Designing a minibinder against a Tetragenococcus DUF1642 protein

The target is a DUF1642 domain-containing protein from Tetragenococcus, possibly just one domain of it.

Target sequence: MNNNSLENEILNLPKGTFININGMSYVKYDNVLDVVNNAYELKNPKIPEKLAERIEELREIGWDDEYIIYDIYTDKETDMIDSNVVRWMNDNKGLFTKALVNGYTIEKEPVWVVLKDTRYFHAFTGEYDKFEGFEYVLSMYEGNAHTFADKQKAEAVATLVDGVVGEWSE

Starting binder, 65 residues: MSEEEEIRKEIAKELEREIEILREKLKEVFRRMYDNDGNDEDNEEYEILKELYYAVKSELKEVRR

Co-folded model of the target and the binder:
């Protein structure tokens, strides 16, 4: 909560952010909102969704932060928590406790899809043809979209069907 | 894979189930305490369940050591 740092970021907004109408200077609301949101994110680290779920579960039991910290580290040691959370905690030592005390946002692991002309890539069909390339099926329904955990695989498919990669959201 | 290792894995699974049951019981008792301004019986039950919860977690840690 450093108001001087936030004020400096607002003062450093691009010059096109301010518009003059009848001698009055106006600031684009969206640009100010972006600076405020970025400052908030710097104070509130992103944590895995499964870790956030466990924190909430323990708060519903009545644990304070001290017991939550102890309980989650015990879960880590005994493999009672999602393995991706264990890996995250090992890769980001100390960040869990900071996030718990200061507040956090939740990072969902992105899933990718391939889009062509407002349709979702569903599947390749048939065999590769030297002259016609790969045959594939598109669908207008999101539910039929092939989802990719690996963005590089989605990008490869997008290249093959002359489409683009998009982030899947429900 | 020894027979002993399979027994330890089965014990660990049972301890995991017990921990999850205890979490649900703790949630229920804590909610009851909050809703009813707490009474001596609910406070005692909560503390007993908390001690049992950490005892079971300690036992799981030993089984997986």
């Amino acid at each position: 909560m450093n108001n001087n740092s936030l004020e400096n970021e607002i003062l450093n907004l691009p010059k096109g952010t301010f518009i003059n109408i009848n001698g009055m200077s106006y600031v684009k609301y969206d640009n100010v909102l972006d600076v405020v949101n970025n400052a908030y994110e710097l104070k509130n680290p992103k944590i895995p969704e499964k870790l956030a779920e466990r924190i909430e579960e323990l708060r519903e039991i009545g644990w304070d932060d001290e017991y939550i910290i102890y309980d989650i580290y015990t879960d880590k040691e005994t493999d009672m928590i999602d393995s991706n959370v264990v890996r995250w905690m090992n890769d980001n030592k100390g960040l869990f406790t900071k996030a718990l005390v200061n507040g956090y946002t939740i990072e969902k692991e992105p899933v990718w899809v391939v889009l062509k002309d407002t349709r979702y890539f569903h599947a390749f069909t048939g065999e590769y043809d030297k002259f016609e390339g790969f045959e594939y099926v598109l669908s207008m329904y999101e539910g039929n979209a092939h989802t990719f955990a690996d963005k590089q695989k989605a990008e490869a498919v997008a290249t093959l069907v002359d489409g683009v990669v998009g982030e899947w959201s429900e | 894979m020894s027979e002993e290792e399979e027994i330890r894995k089965e014990i660990a699974k049972e301890l995991e189930r017990e921990i999850e049951i205890l979490r649900e019981k703790l949630k229920e008792v804590f909610r009851r305490m909050y809703d009813n301004d707490g009474n001596d019986e609910d406070n005692e039950e909560y503390e007993i369940l908390k001690e049992l919860y950490y005892a079971v977690k300690s036992e799981l840690k030993e089984v997986r050591r």

The site runs from target R54 to M80. Its helices present acidic side chains alongside I61, Y67 and Y70, while loops contribute G62, W63, D79 and M80. The binder meets it with two helices. All structures and binding effects here come from computation, not experiment. Each mutant is compared with the baseline, the best design up to that point.

1. L60->Q is predicted to lower affinity sharply. Binder L60, on helix 2, rests against target T78 and M80, and with glutamine the complex can no longer be placed reliably. A polar amide is probably a poor substitute for leucine against methionine.

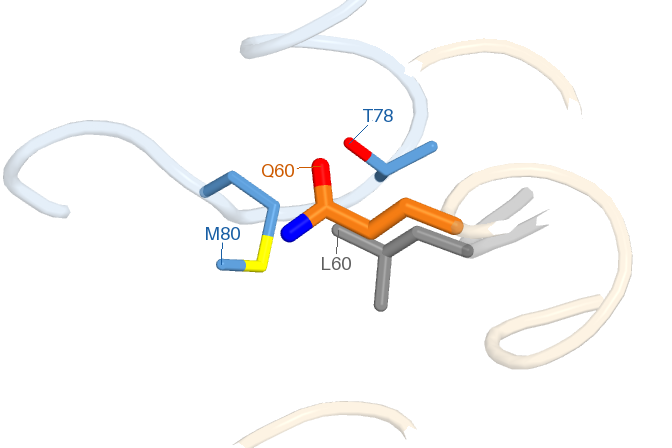
L60->Q near target T78 and M80, with the old side chain gray, the new one orange and target residues blue. These views use one predicted model apiece and draw its polar contacts as dashes; the discussion ignores those that don't recur across predictions.

2. With R23->A, predicted affinity is compromised. Binder R23, on helix 1, lies against target R54 and I61 and forms a salt bridge with D75; alanine only grazes I61. The bridge and packing apparently outweigh any repulsion from R54. Binder Y46 gains a hydrogen bond to the target G62 backbone, but binder K57 now sits near the like-charged R54.

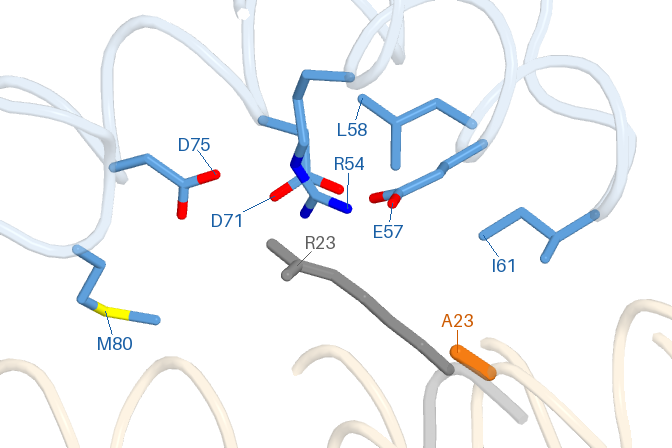
R23->A among target R54, I61, D71 and D75.

3. Modelling suggests that R23->L costs the binder much of its affinity. No dependable pose remains. Leucine offers hydrophobic bulk but cannot pair with target D75, so this position seems to need arginine's charge and reach.

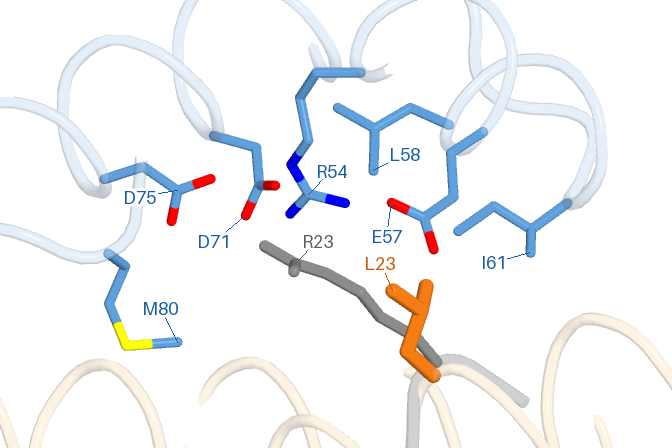
R23->L among target R54, I61, D71 and D75.

4. Were the binder to take on Y46->W, the expected result would be a large loss of binding. Binder Y46, on helix 2, hydrogen-bonds to the backbone of target I61 and leans on W63. The mutant's placement is uncertain, perhaps because the broad indole cannot fit here while offering its donor to that backbone.

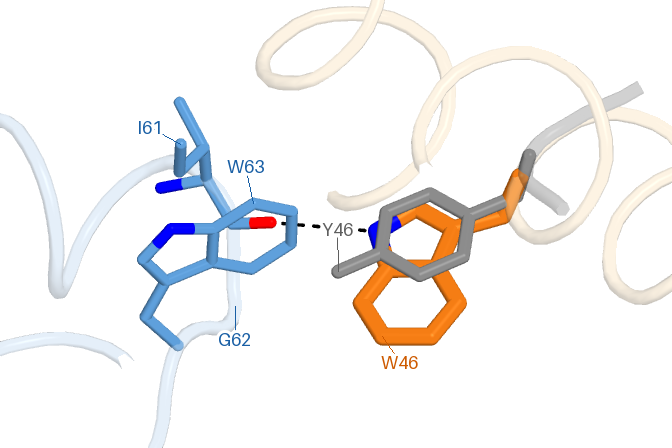
Y46->W beside target I61, G62 and W63.

5. The I19->E mutant shows far poorer predicted binding. Binder I19, on helix 1, contacts target M80, and glutamate leaves no convincing complex. It likely sacrifices isoleucine's particular fit while bringing negative charge to an acidic surface.

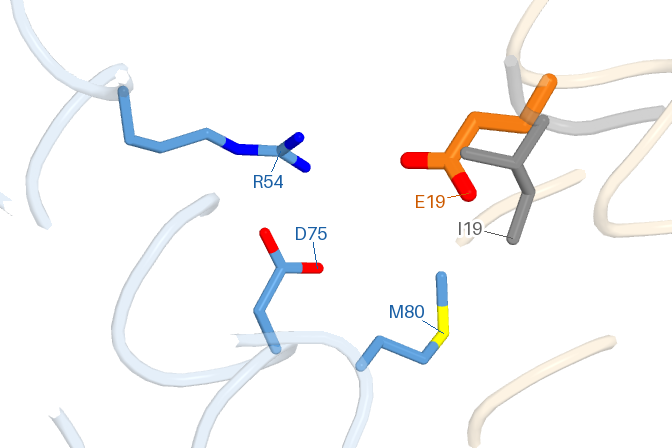
I19->E near target R54, D75 and M80.

6. For this binder, Y53->P is predicted to hinder binding severely. Binder Y53, on helix 2, lies against target W63 and D71 and hydrogen-bonds to D71. Proline has neither the aromatic face nor the hydroxyl, and may also distort the helix; the mutant finds no reliable arrangement on the target.

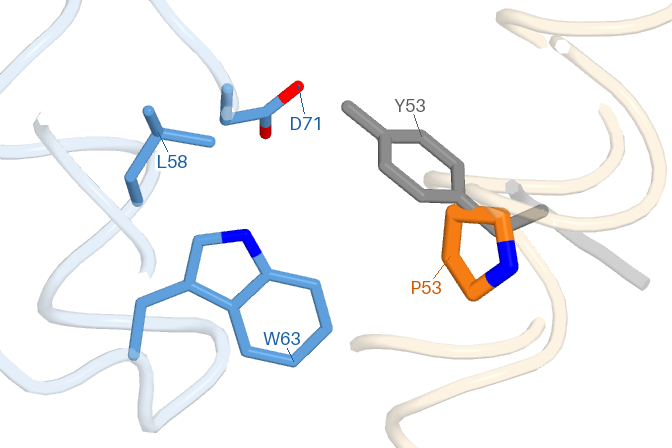
Y53->P, laid onto the earlier design's pose, with target L58, W63 and D71.

7. Y53->R is computed to be strongly affinity-lowering. Again the pose is unresolved. Arginine suits a helix and could in principle pair with target D71, so tyrosine's ring against W63 and its well-placed hydroxyl probably matter in their own right.

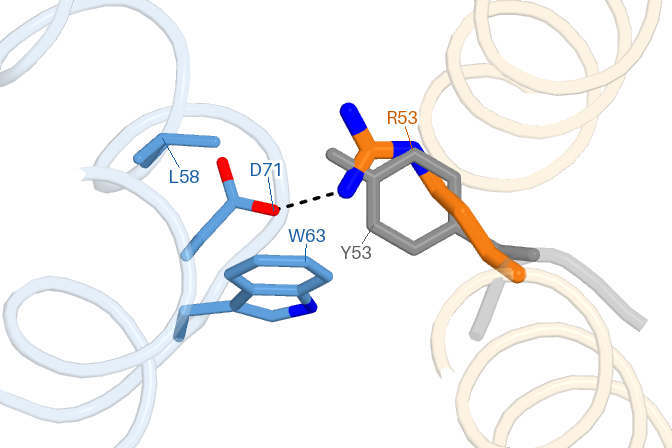
Y53->R with target L58, W63 and D71.

8. With E16->K, predicted affinity is improved. Both side chains, on binder helix 1, touch target M80. Elsewhere, binder K57, K61 and R64 gain packing against target D71, T74 and T78, respectively. Lysine makes no salt bridge of its own, so the benefit may come from removing a negative charge near the acidic stretch around target D79. This mutant becomes the baseline.

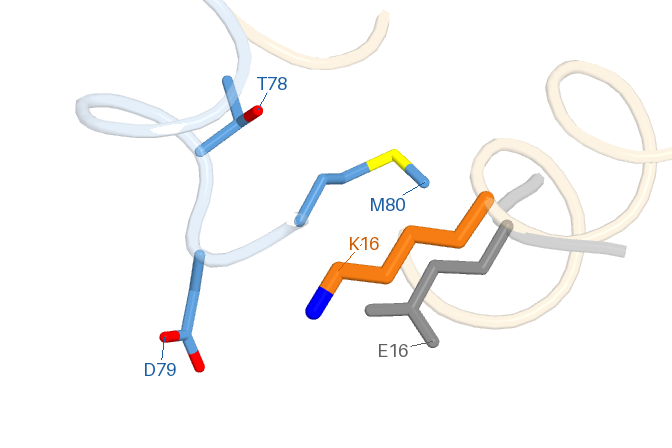
E16->K beside target T78, D79 and M80.

9. Modelling suggests a steep fall in affinity upon I19->L. Leucine still reaches target M80, while binder Y46 slips off target W63. These contacts do not explain so large a drop. Taken with the glutamate mutant, it hints that isoleucine's branched shape matters beyond hydrophobicity alone.

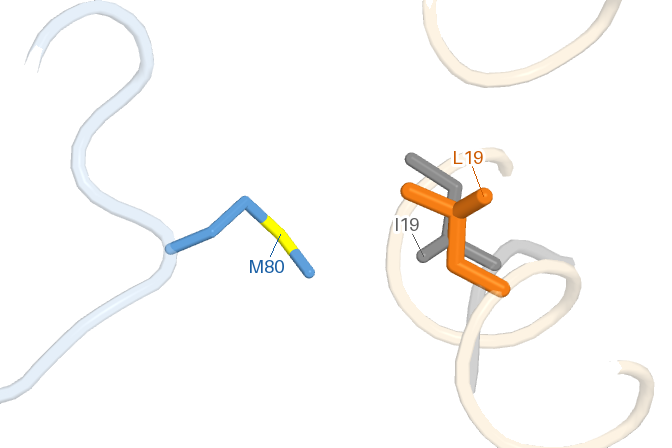
I19->L against target M80.

10. Should the binder take on Y54->W, binding is expected to improve. In the baseline, binder Y54 on helix 2 contacts target W63 and Y70; tryptophan extends this to Y67 and D71, plausibly filling the aromatic patch better. Binder R23 also gains a salt bridge to target D71. Binder Y46 loses target W63 here too, so that contact seems dispensable. The baseline now carries E16->K + Y54->W.

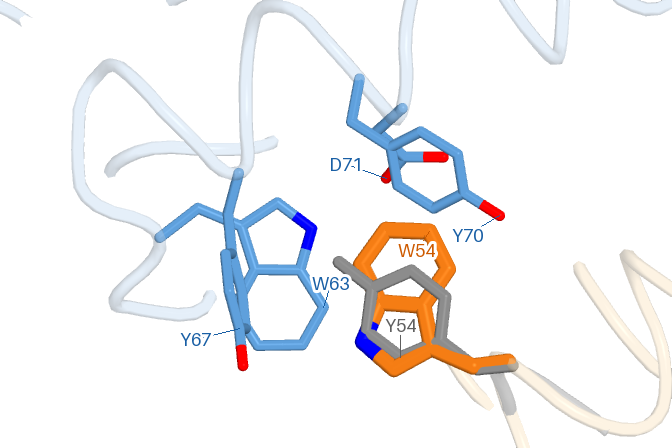
Y54->W, with the old binder laid onto the new pose, among target W63, Y67, Y70 and D71.

11. The K27->A mutant shows essentially unchanged predicted binding. Binder K27, on helix 1, lies along target E60 and forms a salt bridge with it; alanine merely brushes E60 and I61. Binder R23 picks up target L58, and binder E24 is no longer close to the like-charged target E57. The bridge either contributes little or is offset by these shifts. The baseline keeps lysine.

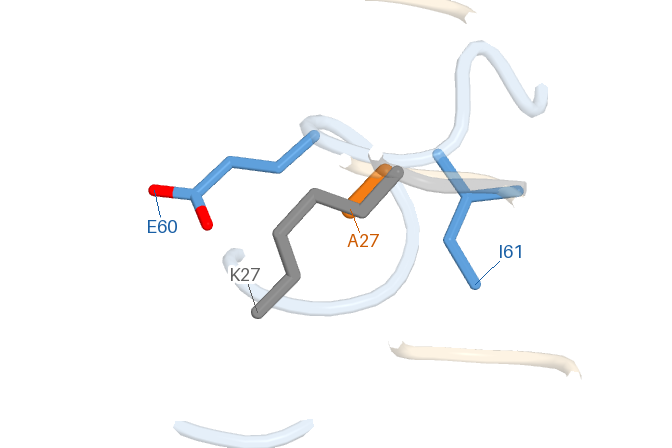
K27->A near target E60 and I61.

12. E20->Q is predicted to be binding-neutral. Both side chains, on binder helix 1, only skim target M80. The charge at this peripheral position seems unimportant, and the mutation is not kept.

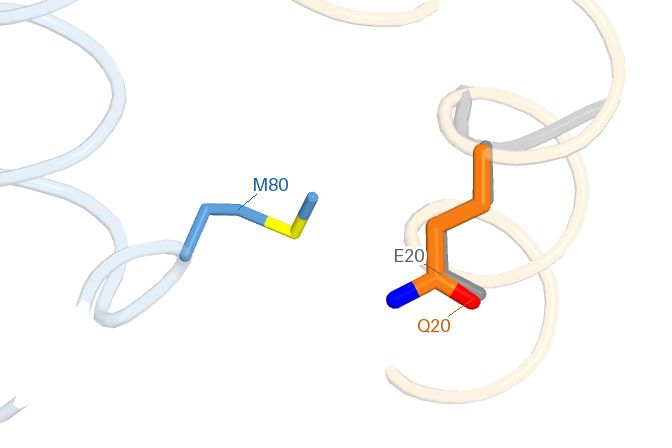
E20->Q near target M80.

13. K61->R is computed to preserve affinity. Binder K61, on helix 2, touches target T74. Arginine keeps that and adds contact with T78, a hydrogen bond to Y70 and a salt bridge with E77. The cost of desolvating and ordering a long side chain may cancel these gains, and lysine stays.

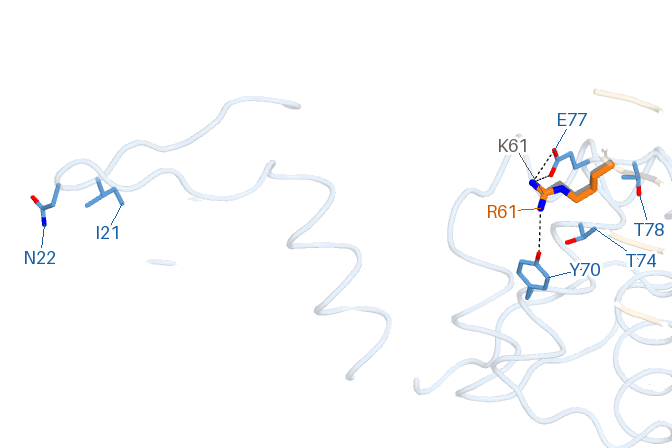
K61->R among target Y70, T74, E77 and T78.

14. With K57->E, predicted affinity is badly compromised. Binder K57, on helix 2, forms salt bridges with target D71 and D75, hydrogen-bonds to the D71 backbone and rests on T74. Glutamate would face those carboxylates with one of its own, the likely reason no credible complex emerges.

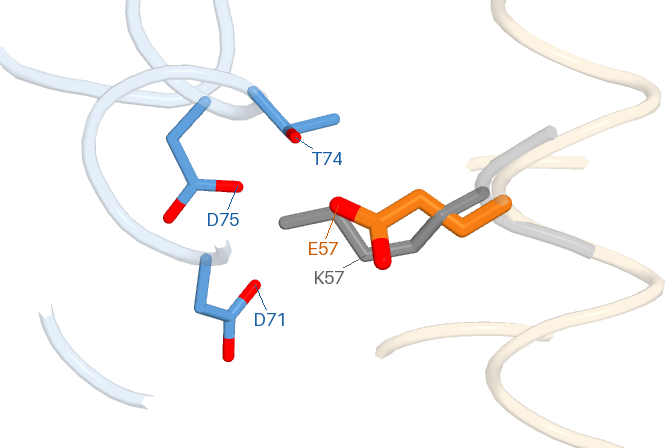
K57->E, laid onto the earlier design's pose, with target D71, T74 and D75.

15. Modelling suggests that the binder retains its affinity upon Y46->R. Arginine keeps the hydrogen bond to the target I61 backbone and adds one to the G62 backbone. Set beside the earlier tryptophan mutant, this suggests that a donor able to reach the backbone matters more than a ring. With no net gain, tyrosine remains.

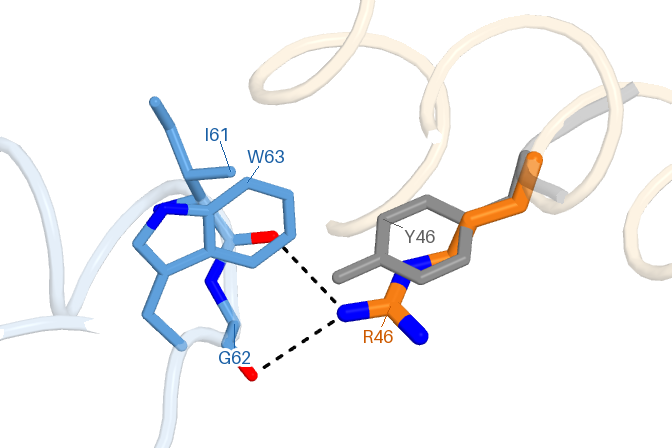
Y46->R beside target I61, G62 and W63.

16. Were the binder to take on K27->Q, no real change in binding would be expected. Glutamine gives up the salt bridge to target E60, but contacts E60 and I61 and hydrogen-bonds to the E57 backbone. Binder K16 gains a hydrogen bond to the target D79 backbone, binder R23 meets target R54, and binder E24 again clears target E57. As with alanine, the positive charge looks optional, and the baseline stands.

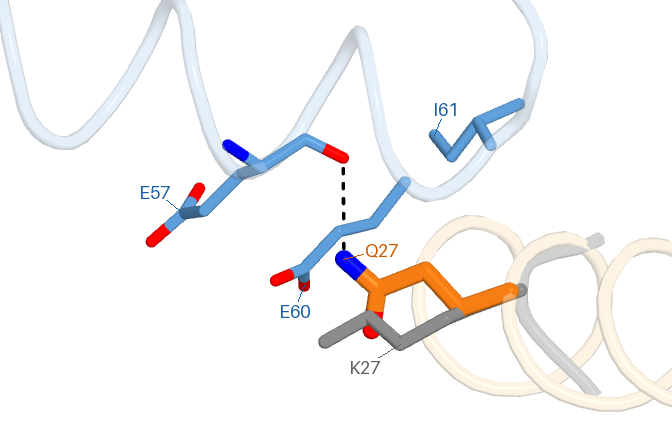
K27->Q with target E57, E60 and I61.

17. The F30->V mutant shows much poorer predicted binding. Binder F30, on helix 1, covers target I61 and G62, where glycine leaves the backbone open to a flat ring. Valine is probably too short to cover this surface, and the binder's position becomes uncertain.

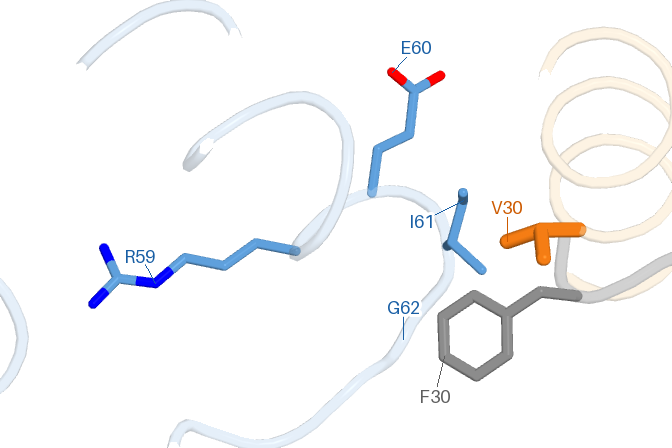
F30->V beside target E60, I61 and G62.

18. K16->N is predicted to be neutral for binding. Asparagine still touches target M80. Binder R23 gains contact with target E57 but loses its bridge to D71, binder K57 loses its hydrogen bond to the target D71 backbone, and binder I19 parts from target M80. That a neutral residue serves as well supports the idea that the earlier gain came from removing glutamate. Lysine is retained.

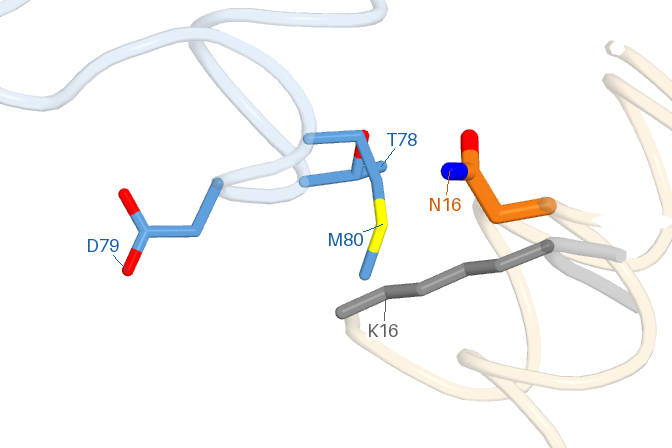
K16->N beside target T78, D79 and M80.

19. E20->L is computed to leave affinity about where it was. Leucine settles against target M80, which glutamate scarcely reaches, but added contact at this edge brings no evident benefit. The mutation is not carried forward.

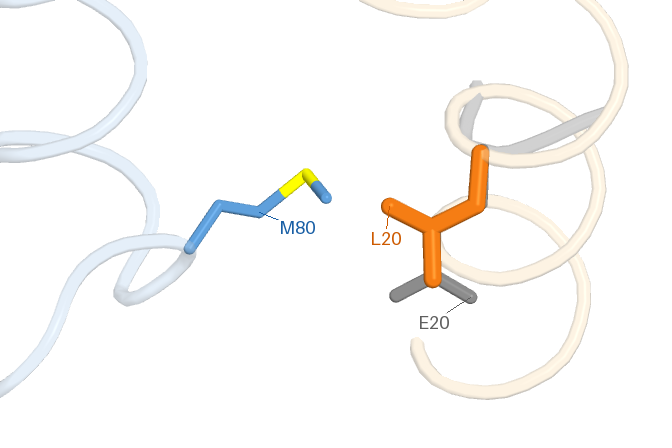
E20->L near target M80.

The best design overall is E16->K + Y54->W. Its interface is modelled with confidence, and it is predicted to bind far better than the starting binder.

Final sequence: MSEEEEIRKEIAKELKREIEILREKLKEVFRRMYDNDGNDEDNEEYEILKELYWAVKSELKEVRR

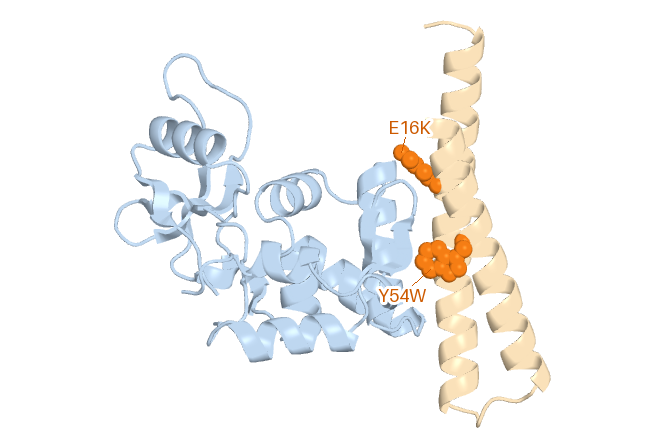
The final complex, with the target pale blue, the binder pale orange and the side chains that differ from the start as orange spheres.

The predictions favor a binder that covers the target's aromatic and nonpolar surface and answers its acidic helix with positive charge. On the binder, that means tryptophan at 54 against target W63, Y67 and Y70, tyrosine at 53 between target W63 and D71, and phenylalanine at 30 over target I61 and G62. Binder R23 and K57 supply the charge facing target D71 and D75. Near target M80, the predictions favor leucine at binder position 60, specifically isoleucine at 19, and lysine or asparagine over glutamate at 16. Binder position 46 appears to need a donor that reaches the target I61 backbone, either tyrosine or arginine.

The changes to avoid on the binder are glutamate at 19 or 57, leucine at 19, glutamine at 60, nonpolar replacements for R23, proline or arginine at 53, valine at 30 and tryptophan at 46. Binder positions 20, 27 and 61 tolerate the substitutions tried, but extra contacts there bring no predicted gain.